Variants of a minibinder against a DUF306 domain-containing protein

The binder covered a patch of strands and adjoining loops on a DUF306 domain-containing protein from Bacteroidota, a surface where glycines and serines lay among phenylalanines, methionines and lysines. All structures were predicted, and all changes in binding were computed from them rather than measured.

Target sequence: MSFAPQKEIYSLKRKWMLVEFQGFTKEELIQKKAYLDLTHFEKGGGAKMGCNSIFFSVKLKNNHRIHFSGVGSTMMYCDGNMKLEENFGKLLPTITKYQVKGHFLTLKNKNGQTMKFVAEDWD

Starting binder, 67 residues: QNESYLQYFMVEVEGKPYLFYVNVKDFTEDLVENMVDIFLEKFPHLKKKKGFLLKFFRKILKIFKKQ

In silico complex, binder last:
């Protein structure tokens, strides 16, 4: 019996720590503990890129396509720079493709812009 | 804020205001449930108010679904 499509979906259902996005340094991403939570993505996803909680709907399509919609957040007062969470929220709805390779997730849009993650339980 | 479909909602829970920034174009029952669950992960002392929060955002969902 083959579970290749099921295995790929299950490997996507993890908490993903952001390690590469635009010009943000890896040190900044690690300090903020920036993450994308897809563990229950079929019920919806969440993210934290700063102090506010980000929420959205996730839809998978064939051929490693993915769509994030209804992207919103809480609006709390945050100490420090909110640029990361703002830029993440802008880019997320433009994502069209995903690739999971071992413990790495890459999200990509049509313009070649990417976000790269490692699984929380690997780091 | 810079997009016409992003709407700002204030909900008072136990005497305190909480602010949500929501894309109403894609507002669905699943999103409402997810949003409330994520909020309650951040504010676990408000877990018993889940029903109130769901009612609040479901009313908003009805408004934007009827468009």
């Amino acid at each position: 019996m083959s579970f290749a499509p099921q295995k790929e979906i299950y490997s996507l259902k993890r908490k993903w720590m952001l390690v590469e996005f635009q010009g943000f340094t890896k040190e900044e991403l690690i300090q903020k503990k920036a993450y994308l939570d897809l563990t229950h993505f079929e019920k919806g996803g969440g993210a934290k890129m700063g102090c506010n909680s980000i929420f959205f709907s996730v839809k998978l399509k064939n051929n490693h396509r993915i769509h994030f919609s209804g992207v919103g957040s809480t609006m709390m007062y945050c100490d420090g720079n909110m640029k990361l969470e703002e830029n993440f929220g802008k880019l997320l709805p433009t994502i069209t493709k995903y690739q999971v390779k071992g413990h790495f997730l890459t999200l990509k849009n049509k313009n070649g812009q990417t976000m790269k993650f490692v699984a929380e339980d690997w780091d | 804020q810079n997009e016409s479909y992003l709407q700002y909602f204030m909900v008072e829970v136990e005497g305190k205001p909480y602010l949500f920034y929501v894309n109403v174009k894609d507002f669905t029952e699943d999103l409402v449930e997810n949003m409330v669950d994520i909020f309650l992960e951040k504010f676990p002392h408000l877990k018993k108010k889940k029903g109130f929060l769901l009612k609040f955002f479901r009313k908003i969902l009805k408004i934007f679904k009827k468009q």

Each mutant was built on, and compared with, the best design so far, called the template. Every swap was made in the binder.

The first mutant carried p.Phe20Ile in the binder's second strand, where the phenylalanine had rested against target Phe55. The swap was predicted to be damaging. No reliable binding arrangement emerged, but the smaller, branched isoleucine may have been a poor substitute for contact between aromatic rings.

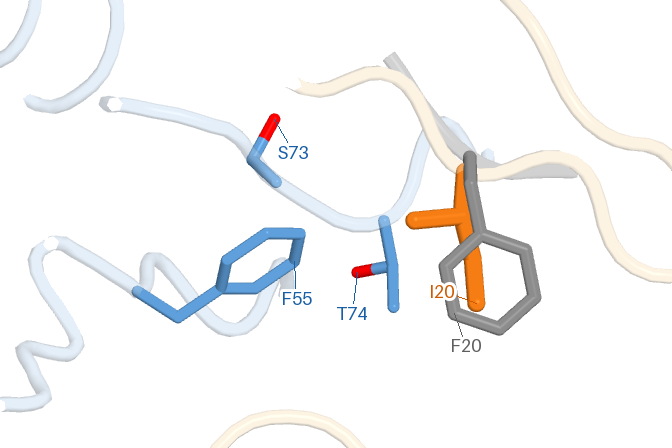
The p.Phe20Ile site, with the old side chain in gray, the new one in orange, and target Phe55, Ser73 and Thr74 in blue. The close-ups each come from a single predicted structure, whose polar contacts are dashed; the text follows the consensus of the predictions, so the two can differ.

In the first helix, p.Asp30Asn removed the charge from a residue that only grazed target Lys43. It was predicted to be tolerated, ranking about level with the template, and was not retained. Asparagine made equally marginal contact, while binder Val22 eased away from target Phe55. The charge at this peripheral position probably contributed little.

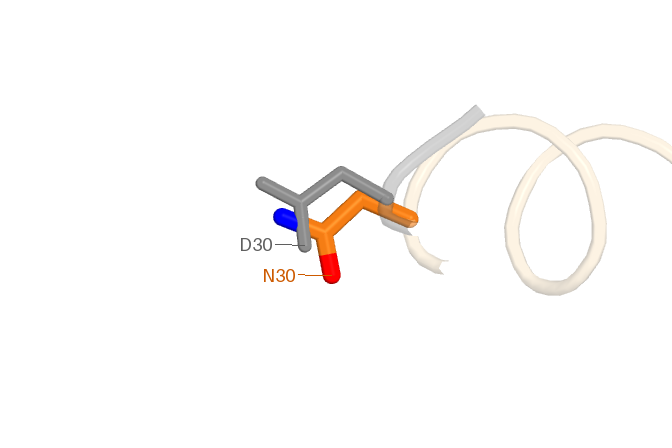
The p.Asp30Asn site, with no target residue near enough to be drawn.

One mutant combined p.Val22Leu with p.Asn34Met. Val22, in the second strand, had touched target Phe55, while Asn34, in the first helix, had lain against target Gly44 and hydrogen-bonded to the backbone of Gly45 and Phe56. Together the swaps were expected to hurt, and the binder could not be placed with confidence. Methionine lacks the amide that made those bonds, a plausible cause, although the two effects were not separated.

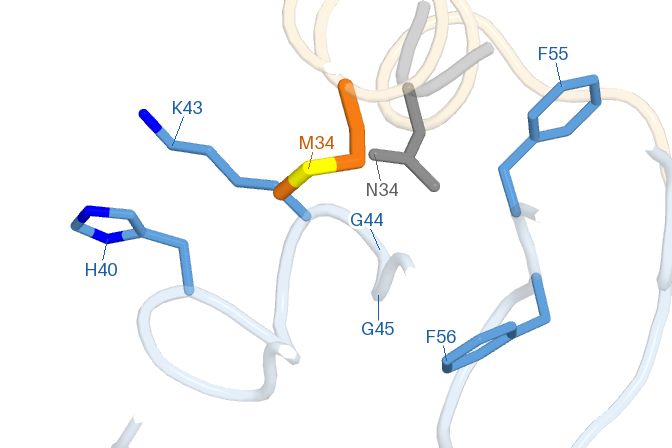
The p.Asn34Met swap among target His40, Lys43, Gly44, Gly45, Phe55 and Phe56.

On its own, p.Asn34His put an imidazole ring in place of the amide bonded to target Gly45 and Phe56. This was predicted to be damaging, and the new contacts were uncertain. Histidine can form hydrogen bonds, so the difficulty may have been its size and geometry against a backbone with little freedom to adjust.

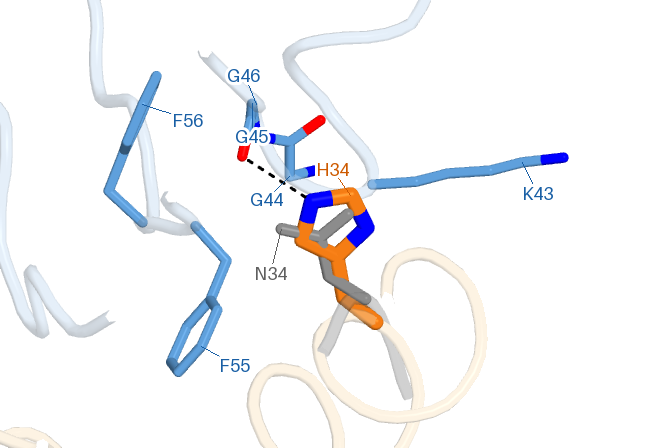
The p.Asn34His swap beside target Lys43 to Gly46, Phe55 and Phe56.

The pair p.Thr28Asn and p.Asn34Gln altered a loop residue that skimmed target Ser57 and lengthened the side chain that met the backbone of target Gly45 and Phe56. The combination was expected to hurt, and it gave no dependable complex. Glutamine's extra methylene may have carried the amide past its partners, though the loop swap could also have contributed.

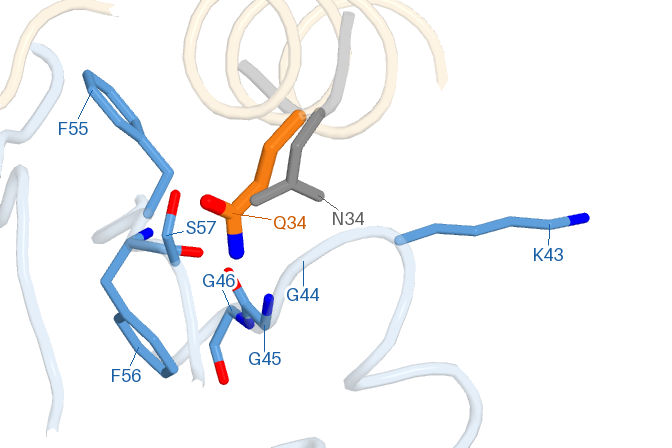
The p.Asn34Gln swap, laid onto the template's pose, near target Gly44, Gly45, Phe56 and Ser57.

With p.Met35Pro, proline replaced a first-helix methionine that had leaned on target Phe55. The swap was predicted to be damaging, leaving the binding mode unresolved. Proline lacks the backbone NH that a helix uses for hydrogen bonding, so it probably distorted the helix as well as removing a hydrophobic contact.

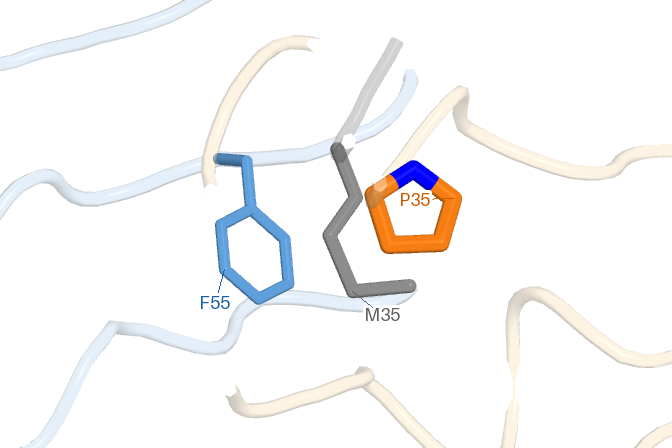
The p.Met35Pro swap, superimposed on the template's pose, with target Phe55.

Farther along that helix, p.Lys42Gln replaced a lysine that sat close to target Lys48. It was predicted to be advantageous, and the mutant became the template. Gln42 hydrogen-bonded to target Ser53 and to the backbone of Cys51. The likely benefit was twofold: repulsion between positive charges disappeared, and a neutral amide found polar partners.

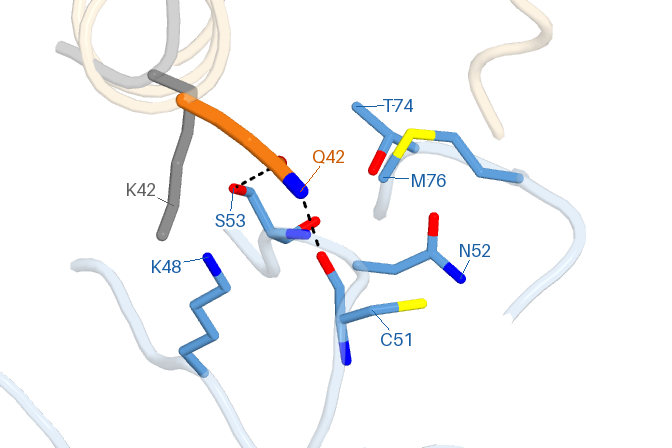
The p.Lys42Gln swap with target Lys48, Cys51, Asn52, Ser53, Thr74 and Met76.

Next, p.Gln42Met exchanged that glutamine, bonded to target Cys51 and Ser53, for a nonpolar residue of similar length. The change was expected to hurt. Methionine settled against target Asn52 and Met76, but the glutamine's hydrogen bonds were gone, as was the bond from binder Asn34 to the backbone of target Phe56. Packing apparently did not compensate for the polar contacts.

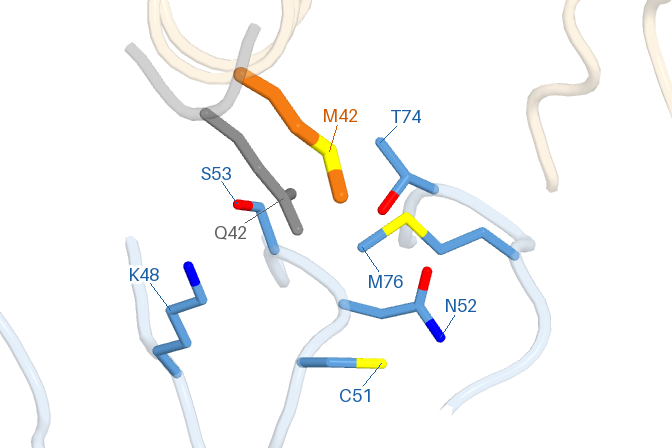
The p.Gln42Met swap near target Cys51, Asn52, Ser53 and Met76.

The swap p.Asn34Tyr introduced an aromatic ring where asparagine had fitted against target Gly44 and bonded to the backbone of Gly45 and Phe56. It was predicted to be severely damaging, with no trustworthy placement of the binder. The helix probably approached this glycine-rich stretch too closely to accommodate tyrosine, consistent with the poor showing of the other mutants that enlarged this side chain.

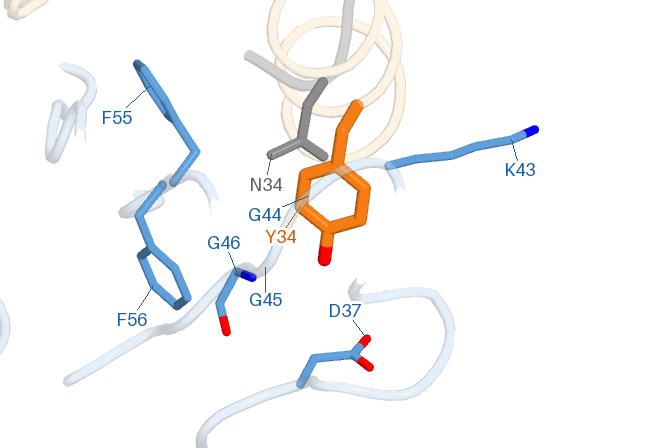
The p.Asn34Tyr swap among target Asp37, Lys43 to Gly46, Phe55 and Phe56.

One helical turn away, p.Ile38Ser put a small polar residue in place of an isoleucine that contacted target Phe55. This was expected to hurt greatly. The interface could not be modelled reliably, but serine presumably left a gap in the hydrophobic cover over the target's ring.

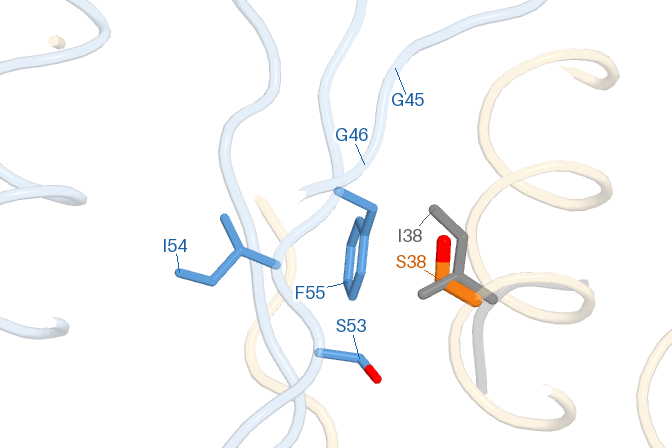
The p.Ile38Ser swap with target Gly45, Gly46, Ser53, Ile54 and Phe55.

In the loop after the first helix, p.Phe43Tyr added a hydroxyl to a ring that lay against target Met76. The swap was predicted to be tolerated, with no clear change, and the template kept phenylalanine. Tyrosine only brushed Met76, suggesting that this contact could loosen at little cost.

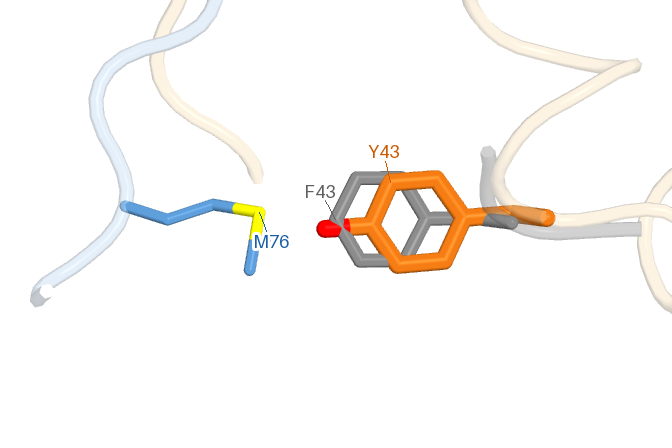
The p.Phe43Tyr swap beside target Met76.

Another mutant joined p.Asp26Glu to p.Met35Pro. The loop residue Asp26 had touched target Ser69 and Gly70 and hydrogen-bonded to the latter's backbone, while Met35 had contacted target Phe55. The pair was predicted to be highly damaging, and no convincing complex was obtained. Helix disruption was the likelier cause, since the proline had already been unfavorable alone, but this mutant did not reveal the glutamate's own effect.

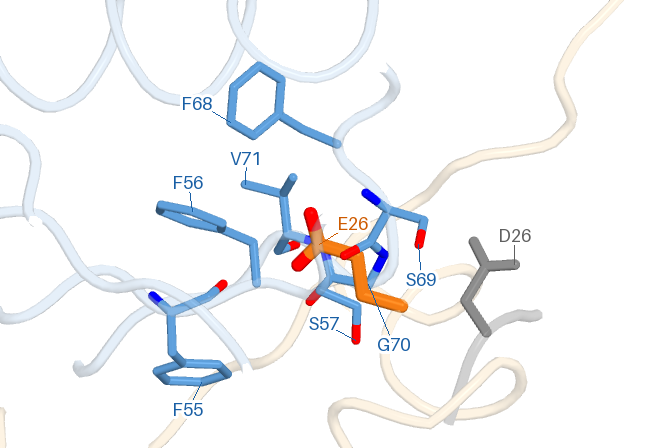
The p.Asp26Glu swap, laid onto the template's pose, near target Phe55 to Ser57 and Phe68 to Val71.

Within the first helix, p.Phe39Gln and p.Gln42Phe were made together. Phe39 had scarcely reached target Thr74, whereas Gln42 had bonded to target Cys51 and Ser53. The swaps were expected to hurt badly, and the resulting contacts could not be established. Phenylalanine could not have supplied the glutamine's hydrogen bonds, and losing Phe39 may have weakened the binder's own packing, but neither effect was isolated.

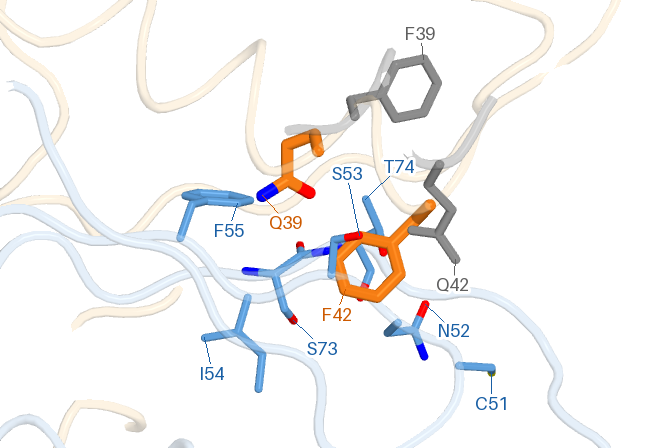
The p.Gln42Phe and p.Phe39Gln swaps, superimposed on the template's pose, with target Cys51 to Phe55, Ser73 and Thr74.

In the second strand, p.Tyr21Arg replaced a tyrosine that rested on target Met75 and shared a backbone-to-backbone hydrogen bond with Ser73. The swap was predicted to be strongly advantageous and joined Gln42 in the template. Arginine kept both interactions, while binder Leu31 gained contact with target Phe55 and binder Val22 drew back from it. Arginine's long aliphatic stem could plausibly stand in for the ring against methionine, but the contacts did not explain so large a gain.

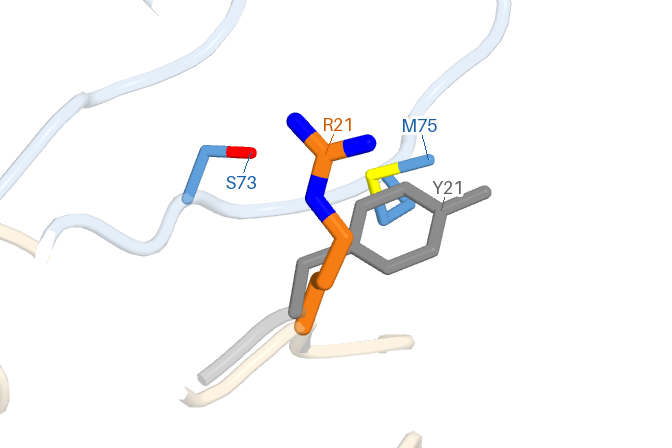
The p.Tyr21Arg swap with target Ser73 and Met75.

On this new template, p.Gln42Leu substituted a branched hydrocarbon for the amide bonded to target Cys51 and Ser53. It was predicted to be damaging. Leucine lay against target Thr74 and Met76 without those hydrogen bonds. Elsewhere, binder Asp26 lost its packing against target Gly70, and binder Val22 replaced Leu31 against target Phe55. As with methionine, nonpolar contact seemed a poor trade at this position.

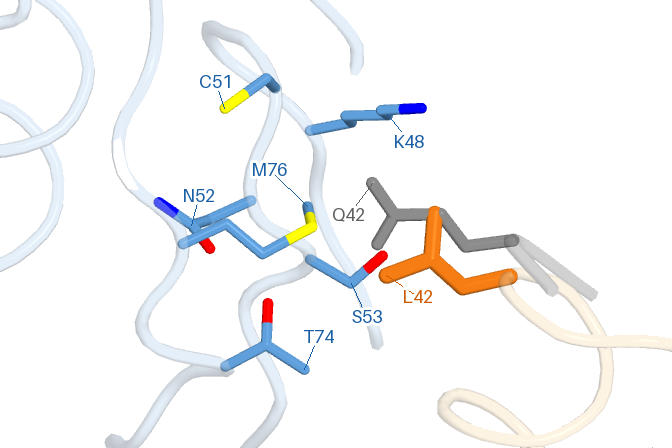
The p.Gln42Leu swap near target Cys51, Ser53, Thr74 and Met76.

The swap p.Arg21Ser shortened the strand residue that paired with target Ser73 and lay on Met75. It was expected to hurt, so arginine stayed. Serine preserved both interactions and even added hydrogen bonds to the side chain and backbone of Ser73, while binder Val22 again took over from Leu31 at target Phe55. Extra hydrogen bonds thus did not ensure better predicted binding. The Leu31 contact accompanied arginine but neither tyrosine nor serine, and may have reflected a better seating of the helix.

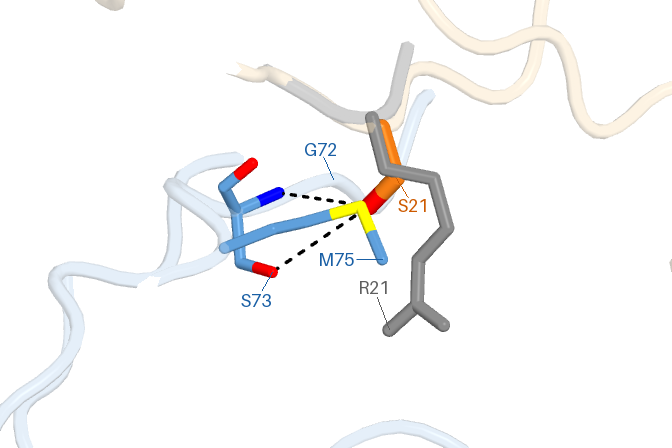
The p.Arg21Ser swap beside target Gly72, Ser73 and Met75.

Two conservative swaps, p.Val22Ile and p.Asp26Glu, each added a carbon. In the template, Val22 only grazed target Phe55, and Asp26 touched target Ser69 and Gly70 while bonding to the Gly70 backbone. The pair was expected to help, and both were carried forward. Ile22 remained at the fringe of Phe55 and Glu26 reproduced the aspartate's interactions, so the contacts offered no clear explanation, and neither swap could be credited alone.

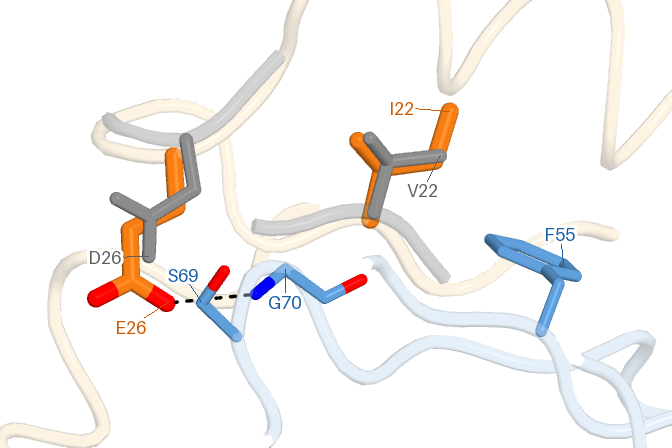
The p.Asp26Glu and p.Val22Ile swaps with target Phe55, Ser69 and Gly70.

That mutant was the best design overall, differing from the start by p.Tyr21Arg, p.Val22Ile, p.Asp26Glu and p.Lys42Gln. Its predicted binding was far better than that of the starting binder, and its interface was modelled with confidence.

Final binder: QNESYLQYFMVEVEGKPYLFRINVKEFTEDLVENMVDIFLEQFPHLKKKKGFLLKFFRKILKIFKKQ

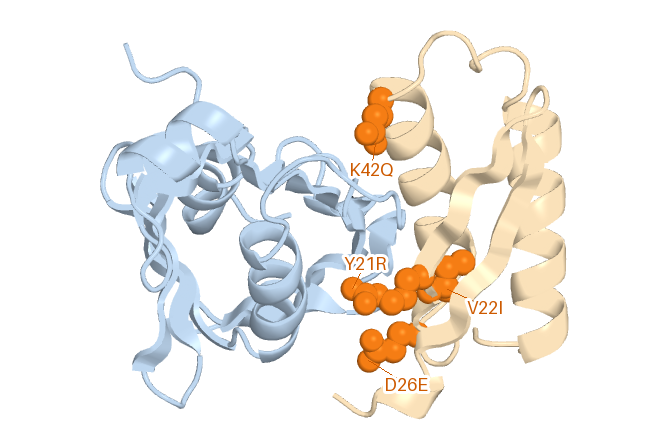
The whole final complex, with the target in pale blue, the binder in pale orange and the side chains that differ from the start as orange spheres.

Overall, the predictions favored a binder that surrounded target Phe55 with substantial hydrophobic side chains, supplied by Phe20, Leu31, Met35 and Ile38. Alongside this cluster, binder Leu19 and Arg21 paired through their backbones with target Met75 and Ser73, respectively, and joined binder Tyr8 in covering Met75. Arginine was preferred to tyrosine or serine at position 21, whereas either phenylalanine or tyrosine served at position 43, near target Met76. Binder Asn23 and Glu26 met the target loop at Gly70, with Glu26 favored in combination with Ile22.

The predictions also favored two neutral amides on the binder's first helix: a compact Asn34 for the backbone of target Gly45 and Phe56, and Gln42 for target Cys51 and Ser53. They argued against larger residues at position 34, lysine or nonpolar residues at 42, proline at 35, and shrinking the side chains around target Phe55, as with isoleucine at 20 or serine at 38.